Designing a minibinder against glutathione S-transferase omega-like 2

A protein surface that mixes exposed aromatic rings with lysines and arginines poses two problems at once. A binder has to cover the nonpolar parts, and it has to leave each nearby charge with either water or a polar partner. Such a surface is found on the target here, the GST C-terminal domain of glutathione S-transferase omega-like 2 from Schizosaccharomyces pombe. All structures and binding outcomes described here come from prediction, not from experiment.

Target sequence: PSSLRTKIDELNDYFYDTVNNGVYKTGFATTAEAYEKNVRVVFQGLDRLEQVLKESKGPFLLGDHLTETDVRLYTTIVRFDPVYVQHFKCNIGTIRHNYPHINQWLKRLYWKHPAFHETTDFKHIKCHY

Starting minibinder, 84 residues: GEYDFFFEDLLGYSLSQLEFFTDIMKDMKDEPPSEKQKERFQDRFLSFEEYIEELRKNRGGKLSDEFLEAYANATAAFDEVFGN

Here is the predicted structure of the unmutated complex.
Amino acid sequence: PSSLRTKIDELNDYFYDTVNNGVYKTGFATTAEAYEKNVRVVFQGLDRLEQVLKESKGPFLLGDHLTETDVRLYTTIVRFDPVYVQHFKCNIGTIRHNYPHINQWLKRLYWKHPAFHETTDFKHIKCHY
Amino acid sequence: GEYDFFFEDLLGYSLSQLEFFTDIMKDMKDEPPSEKQKERFQDRFLSFEEYIEELRKNRGGKLSDEFLEAYANATAAFDEVFGN
């Protein structure tokens, strides 16, 4: 209950800053110094996400419960390799080659969970990709 | 602009998507999908293939060897999983 909600809020805030917003900070950086700082923060966030998924007892970040954190992260991660690596130069590594637990999580959400891609009832979630 | 999408950006996007689809189809050999999962994935892949063919026609130019190999790999995996 409240301890789970607190953990969700902490993870949401952390990943929003480092990953979801971090790719944009990297892509819109106007100096080499800002770019280098911002891209490292993105990959620190991905390193943490990889560990969270490695330790999860289910298919989602917090175990067997799909949460807002999964939904928000999915929108950035599904675009990471095809868009943010190349367009925003978030290129220290890729999800496909460097983050096996994130990669497995992404693939399973994409093809096993129709809520993300296959029904019109979830178009609001899909419109950002 | 500095972040404009050009044809080269579209090819990079498409290469990544081909690799993603191929990886998923390899997973399907180890963990068979339900009939609904098959239909949804098949529809998405075929729609993407139509997009690739339009890109080829509109570009008029040569696709890289890397891209053509990824496309062939994805097509071969698709045929293996879906029997075409």

The binder meets the target with two helices and the loop between them. Its first helix runs from the target's Pro82 toward Tyr110 and Trp111, and its second passes the target's Pro114 and His117. Each design makes a few swaps in the baseline, the best binder so far, and is compared with it. Swapped residues always belong to the binder.

The first design has valine in place of Ile24 and glycine in place of Arg40. Ile24, on the first helix, rests against the target's Lys107, Tyr110 and Trp111, while Arg40, on the second, lies over its Pro114. Predicted binding is essentially unchanged, so the baseline stays. Valine no longer reaches Tyr110 and glycine leaves Pro114, but the binder's Asp23 moves from target Arg96 to Asn103 and Lys107, which may compensate.

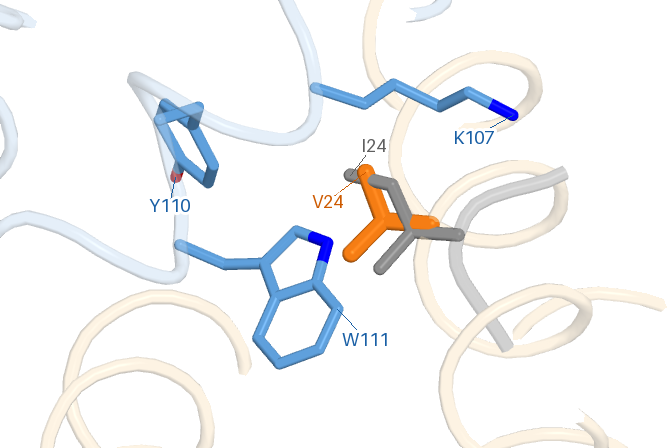
Valine (orange) in place of Ile24 (gray), with target Lys107, Tyr110 and Trp111 in blue. Only one of the repeated predictions is pictured each time, with dashes for its possible hydrogen bonds; the text goes by what most predictions agree on, which may be fewer bonds.

In the connecting loop, the next design puts leucine in place of Glu31 and lysine in place of Pro33. Glu31 forms salt bridges with target Arg108 and Lys112, and Pro33 sits against target Trp111. This design ranks far worse and cannot be placed reliably on the target. Removing an acid and adding a base probably suits this positive patch poorly, and losing proline may also loosen the loop.

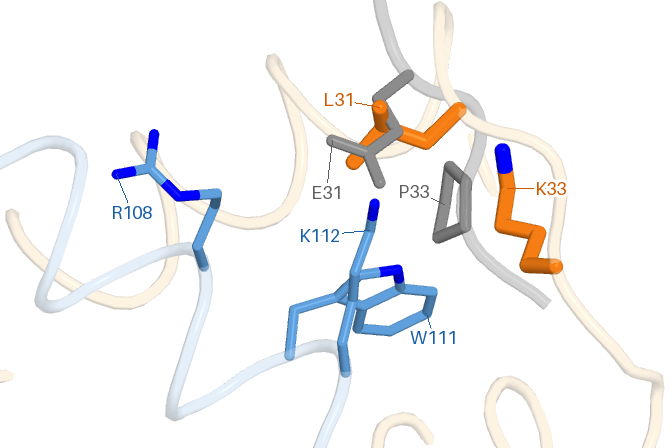
Leucine in place of Glu31 and lysine in place of Pro33, near target Arg108, Trp111 and Lys112.

Arginine in place of Tyr13 and tyrosine in place of Phe20 both alter the first helix. Tyr13 covers target Pro82 and Val83, and Phe20 lies against target Leu106, Lys107 and Tyr110. Predicted binding is greatly reduced, and no dependable complex emerges. Each swap brings a more polar group to a largely nonpolar contact, so either could be responsible.

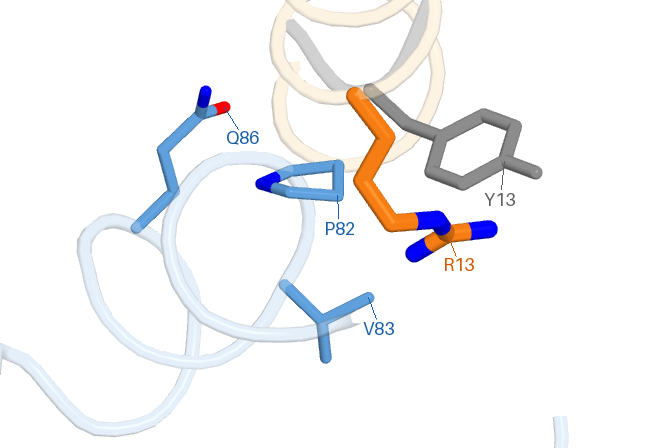
Arginine in place of Tyr13, overlaid on the baseline pose beside target Pro82, Val83 and Gln86.

Another design carries threonine in place of Tyr3, which has no lasting target contact, and glutamine in place of Asp23, which pairs with target Arg96 from the first helix. It ranks far worse, with its position on the target uncertain. A neutral amide cannot form the salt bridge, a plausible cause, although an effect of Thr3 cannot be excluded.

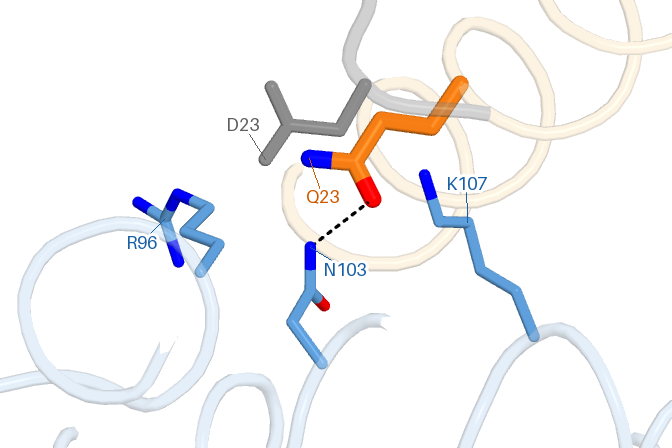
Glutamine in place of Asp23, with target Arg96, Asn103 and Lys107.

The second helix now receives glycine in place of Arg40, arginine in place of Asp43 and glutamine in place of Ser47. Of the old residues, only Arg40 steadily touches the target, at Pro114. Predicted binding is improved, and all three swaps enter the baseline. The Gly40 backbone hydrogen-bonds to target His117, and the binder's Gln37 gains contact with target Lys112. Arg43 and Gln47 find no steady partner. The helix may sit more closely, but the gain cannot be assigned to one swap.

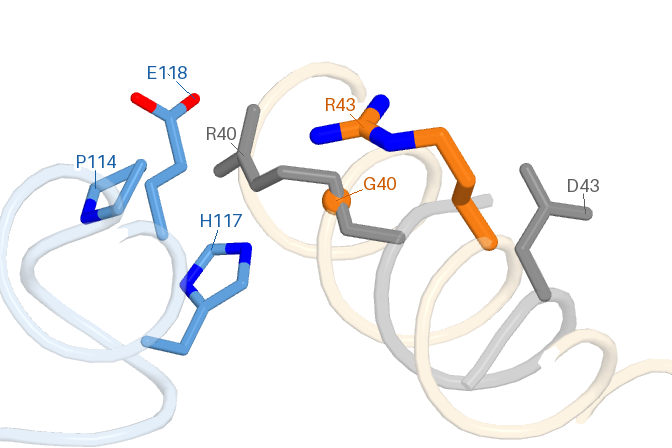
Glycine in place of Arg40 and arginine in place of Asp43, near target Pro114, His117 and Glu118.

Next come alanine in place of Ser16 and alanine in place of Gln37. Ser16, on the first helix, touches target Pro82. Gln37, on the second, lies against target Trp111 and Lys112 and hydrogen-bonds to the latter's backbone. The design ranks far worse. Ala16 keeps Pro82 and adds target Asp81, but Ala37 only grazes Trp111, and the binder's Asp23 loses target Arg96. The missing polar contacts may account for the drop.

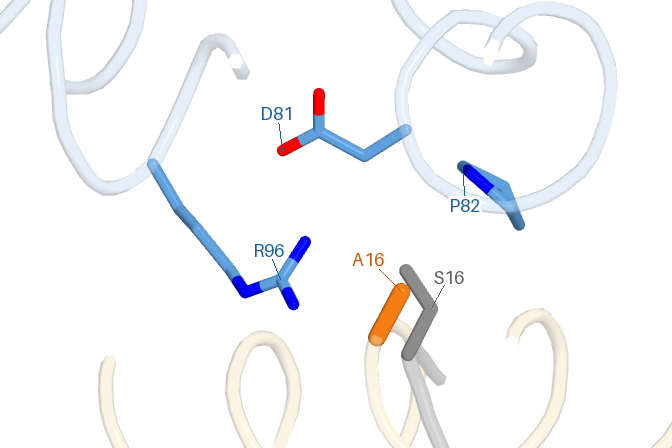
Alanine in place of Ser16, with target Asp81, Pro82 and Arg96.

Aspartate in place of Glu31 and arginine in place of Lys36 both preserve charge. Glu31 pairs with target Lys112, and Lys36, on the second helix, brushes target Pro114. The ranking hardly moves, and neither swap is kept. Asp31 still makes the salt bridge and Arg36 has no steady partner, so the interface seems little disturbed.

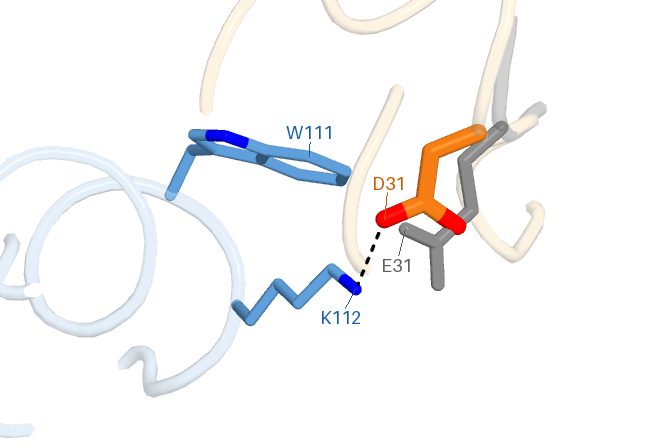
Aspartate in place of Glu31, beside target Trp111 and Lys112.

The following design has glutamate in place of Asp27 and aspartate in place of Glu54. Asp27, on the first helix, forms a salt bridge with target Lys107, while Glu54, on the second, just reaches target Lys126. Predicted binding is reduced. Glu27 keeps the bridge and adds a hydrogen bond to target Gln104, but Asp54 has no steady contact and the binder's Phe21 parts from target Phe122. The lost aromatic contact may outweigh the polar gain.

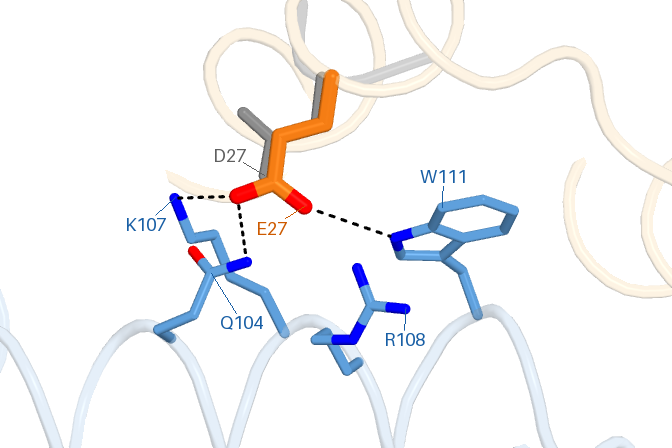
Glutamate in place of Asp27, with target Gln104, Lys107, Arg108 and Trp111.

Arginine in place of Lys36 is then combined with glutamine in place of Arg44. Lys36 skims target Pro114, while Arg44, further along the second helix, lies against target His117 and hydrogen-bonds to the backbone there and at Glu118. This design ranks far worse. Gln44 holds His117 but not Glu118, and the binder's Asp23 trades target Arg96 for Asn103 and Lys107. These changes may contribute, though neither swap is tested alone.

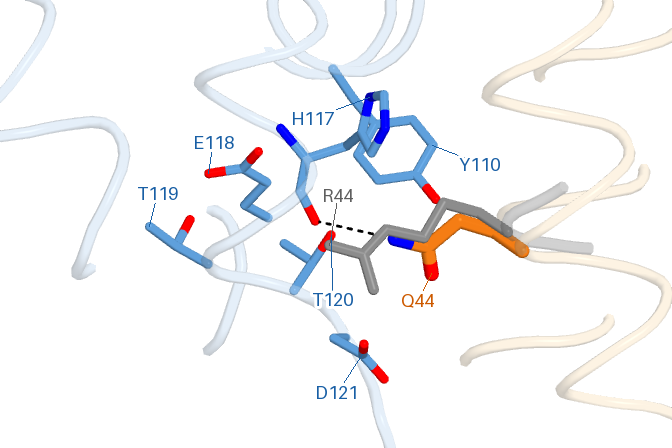
Glutamine in place of Arg44, with target Tyr110 and His117 through Asp121.

A further design has tyrosine in place of Gly12, valine in place of Gln17 and alanine in place of Gln37. On the first helix, Gly12 grazes target Gln86 and Gln17 touches target Pro82 and Phe122. Gln37 holds target Trp111 and Lys112. Predicted binding is about the same, and the baseline stands. Tyr12 lies against Pro82 and Gln86 and hydrogen-bonds to the backbone of target Asp81, Val17 keeps Phe122, and Ala37 makes only faint contacts. Gains on one helix may offset losses on the other.

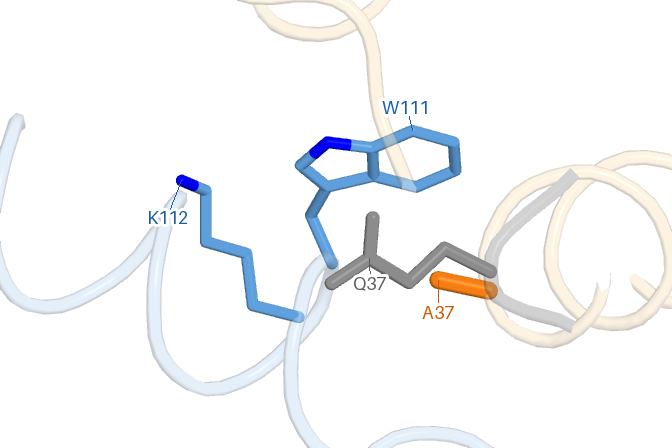
Alanine in place of Gln37, beside target Trp111 and Lys112.

Methionine in place of Ile24 comes with aspartate in place of Glu31. Ile24 sits among target Lys107, Tyr110 and Trp111, and Glu31 pairs with target Lys112. Predicted binding is sharply reduced. Methionine reaches the same neighbors, but the binder shifts: its Phe20 loses target Leu106 and Lys107, its Phe21 loses target Tyr110, and its Asp31 has no steady partner. Since Asp31 was tolerated earlier, the longer methionine may be displacing the helix.

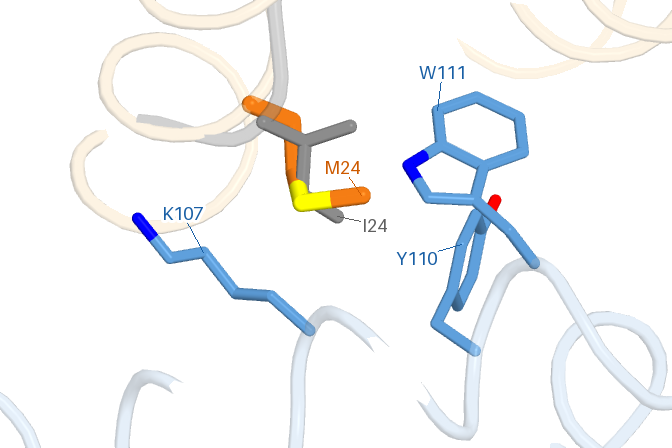
Methionine in place of Ile24, with target Lys107, Tyr110 and Trp111.

The next design puts leucine in place of Phe20 and glutamate in place of Arg44. Phe20 contacts target Leu106, Lys107 and Tyr110, and Arg44 bonds to the target backbone at His117 and Glu118. It ranks far worse, and no trustworthy arrangement is found. Leucine may fill the ring's space poorly, and glutamate cannot donate arginine's hydrogen bonds, but the two effects cannot be separated.

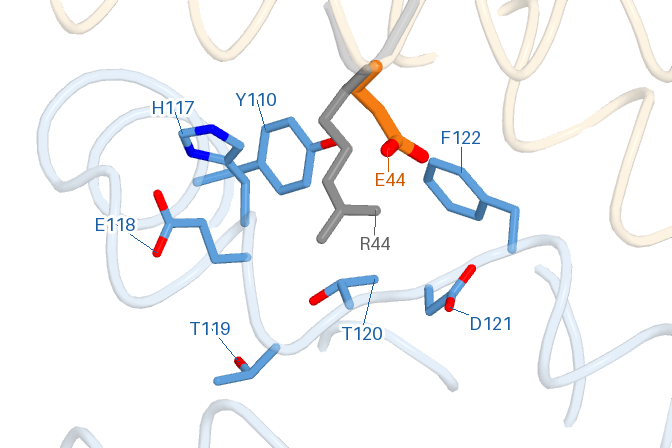
Glutamate in place of Arg44, overlaid on the baseline pose with target Tyr110 and His117 through Phe122.

Tyrosine in place of Gly12 is now paired with arginine in place of Lys36. The old residues make only glancing contacts, with target Gln86 and Pro114 respectively. The design ranks better and becomes the baseline. Tyr12 covers target Pro82 and Gln86, while Arg36 has no steady contact. The binder's Tyr3 and Asp4 also gain hydrogen bonds to the target. A ring plausibly buries surface that glycine leaves open, though the improvement belongs to the pair.

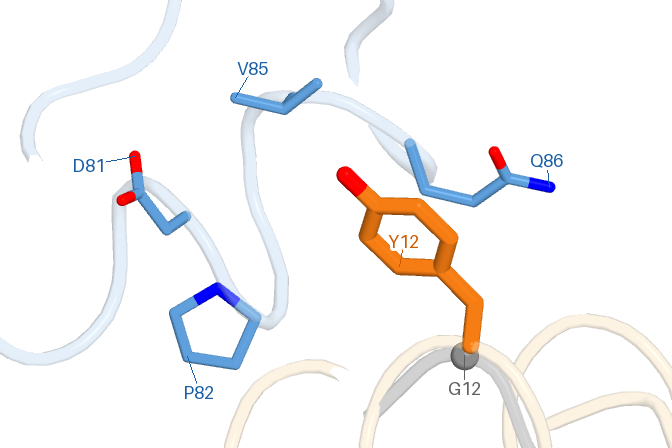
Tyrosine in place of Gly12, with target Asp81, Pro82, Val85 and Gln86.

The first helix next takes valine in place of Gln17, which touches target Pro82, and glutamine in place of Lys26, which has no regular partner. Predicted binding is improved, and both swaps are carried forward. The binder shifts, bringing Val17 against target Phe122, while Gln26 remains free. The binder's Leu10 and Tyr13 reach target Lys126, and Tyr13 bonds to the Phe122 backbone, as the recent bonds from Tyr3 and Asp4 disappear. Closer packing along the helix may be worth more than those bonds near the chain's end.

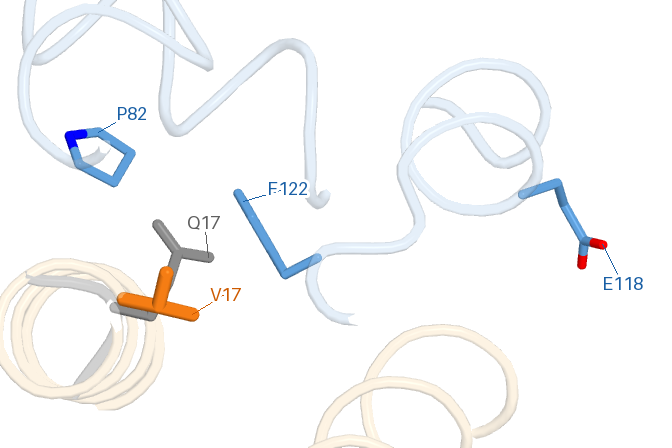
Valine in place of Gln17, near target Pro82, Glu118 and Phe122.

Leucine in place of Phe21 and aspartate in place of Arg44 follow. Phe21 spans target Tyr110 and Phe122, while Arg44 now bonds to the target backbone at His117, Glu118 and Thr120 and pairs with its Asp121. Predicted binding is roughly unchanged, and the baseline is retained. Leu21 keeps Tyr110, and Asp44 hydrogen-bonds to Tyr110 and His117. These new bonds may compensate, so the earlier results at position 44 cannot be read as a strict need for positive charge.

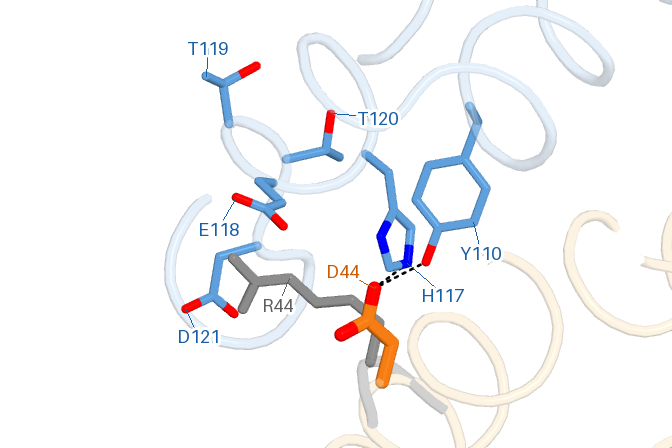
Aspartate in place of Arg44, with target Tyr110 and His117 through Asp121.

Another design has phenylalanine in place of Tyr13 and alanine in place of Phe21. Tyr13 nestles among target Pro82, Val83, Phe122, Ile125 and Lys126 and bonds to the Phe122 backbone. Phe21 touches target Tyr110 and Phe122. The design ranks far worse. Phe13 retains most neighbors but loses Val83 and the hydrogen bond, and Ala21 makes no lasting contact. Both swaps probably loosen the fit around Phe122.

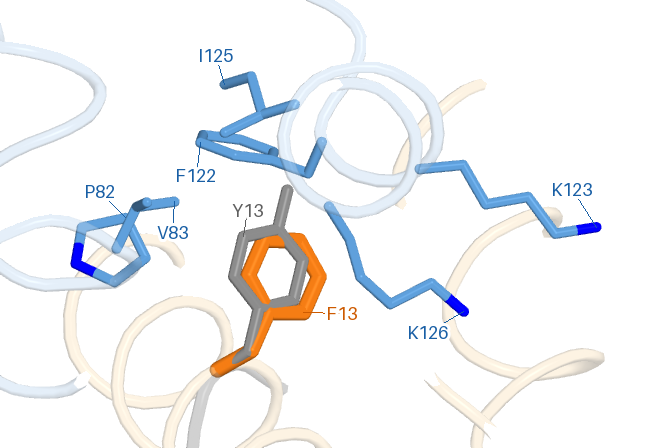
Phenylalanine in place of Tyr13, with target Pro82, Val83, Phe122, Ile125 and Lys126.

Valine in place of Ile24 and alanine in place of Gln37 are then joined by glutamate in place of Phe48. Ile24 touches target Lys107, Tyr110 and Trp111, Gln37 holds target Trp111 and Lys112, and Phe48, on the second helix, meets target Phe122. Predicted binding is greatly reduced. Val24 loses Tyr110, Ala37 scarcely reaches the target, and Glu48 turns to a salt bridge with target Lys126. That bridge apparently cannot repay the combined loss of packing.

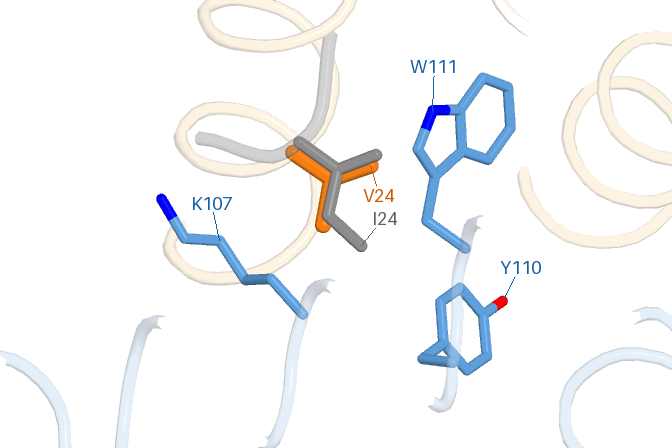
Valine in place of Ile24, beside target Lys107, Tyr110 and Trp111.

The next design carries threonine in place of Ile24 and methionine in place of Gly40. Ile24 again starts against target Lys107, Tyr110 and Trp111, and Gly40 lightly touches target His117. It ranks worse. Met40 contacts target Pro114 and His117, but Thr24 keeps only Trp111, and the binder's Arg44 loses its bond to His117. A smaller, polar residue at position 24 may cost more than methionine adds.

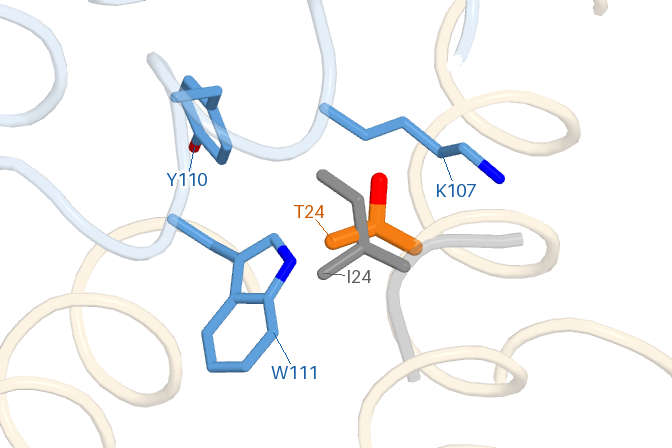
Threonine in place of Ile24, with target Lys107, Tyr110 and Trp111.

Tyrosine in place of Phe20 is combined with phenylalanine in place of Asp23. Phe20 lies among target Leu106, Lys107, Tyr110 and Phe122, and Asp23 pairs with target Arg96. Predicted binding is much reduced, and the binder's placement becomes unreliable. A buried hydroxyl and a missing salt bridge are both plausible causes, consistent with the earlier swaps at these positions.

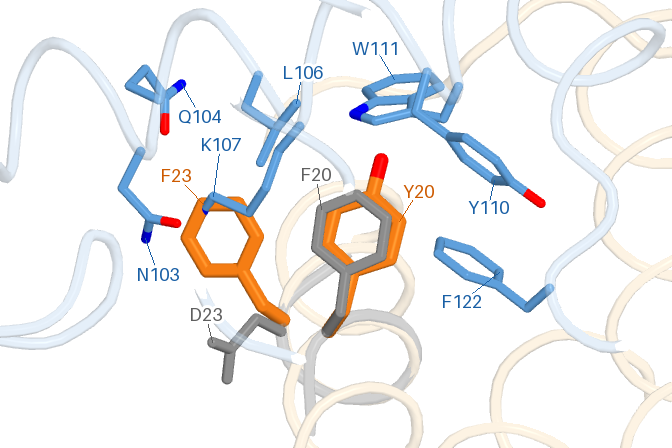
Tyrosine in place of Phe20 and phenylalanine in place of Asp23, overlaid on the baseline pose near target Asn103, Leu106, Lys107, Tyr110 and Phe122.

The best design overall is the baseline that acquired Val17 and Gln26, and it also carries Tyr12, Arg36, Gly40, Arg43 and Gln47. It ranks far better than the starting binder, and its interface is predicted with confidence.

Final sequence: GEYDFFFEDLLYYSLSVLEFFTDIMQDMKDEPPSERQKEGFQRRFLQFEEYIEELRKNRGGKLSDEFLEAYANATAAFDEVFGN

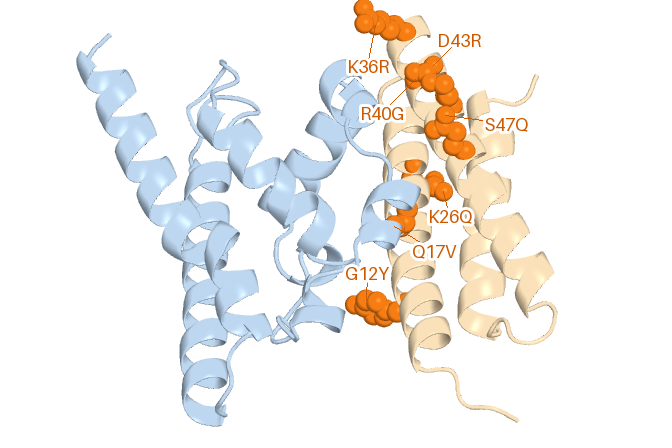
The whole final complex, with the target pale blue, the binder pale orange and the side chains that differ from the start as orange spheres.

The predictions favor a binder with a continuous nonpolar face on its first helix. Tyrosines at positions 12 and 13 cover the region around target Pro82 and bond to the target backbone. The binder's Val17, Phe20, Phe21 and Phe48 gather around target Phe122, while its Ile24, Met28, Pro33 and Phe41 cover target Tyr110 and Trp111. Along the edge, the favored design sets acids at positions 19 and 23 against target Arg96, at 27 against Lys107, and at 31 against Arg108 and Lys112. On the binder's second helix, positions 37 and 44 suit hydrogen-bonding side chains, here glutamine and arginine, although aspartate at 44 is tolerated in one combination.

The predictions disfavor designs that replace Phe20, remove the acid at position 23, make the loop more positive, or exchange Ile24 for methionine or threonine. They also disfavor designs that alter Tyr13 or strip nonpolar side chains from around target Phe122, even when a new salt bridge appears. Because every design changes more than one residue, these preferences are inferences, firmest where different combinations agree, as they do for the binder's Phe20 and Asp23.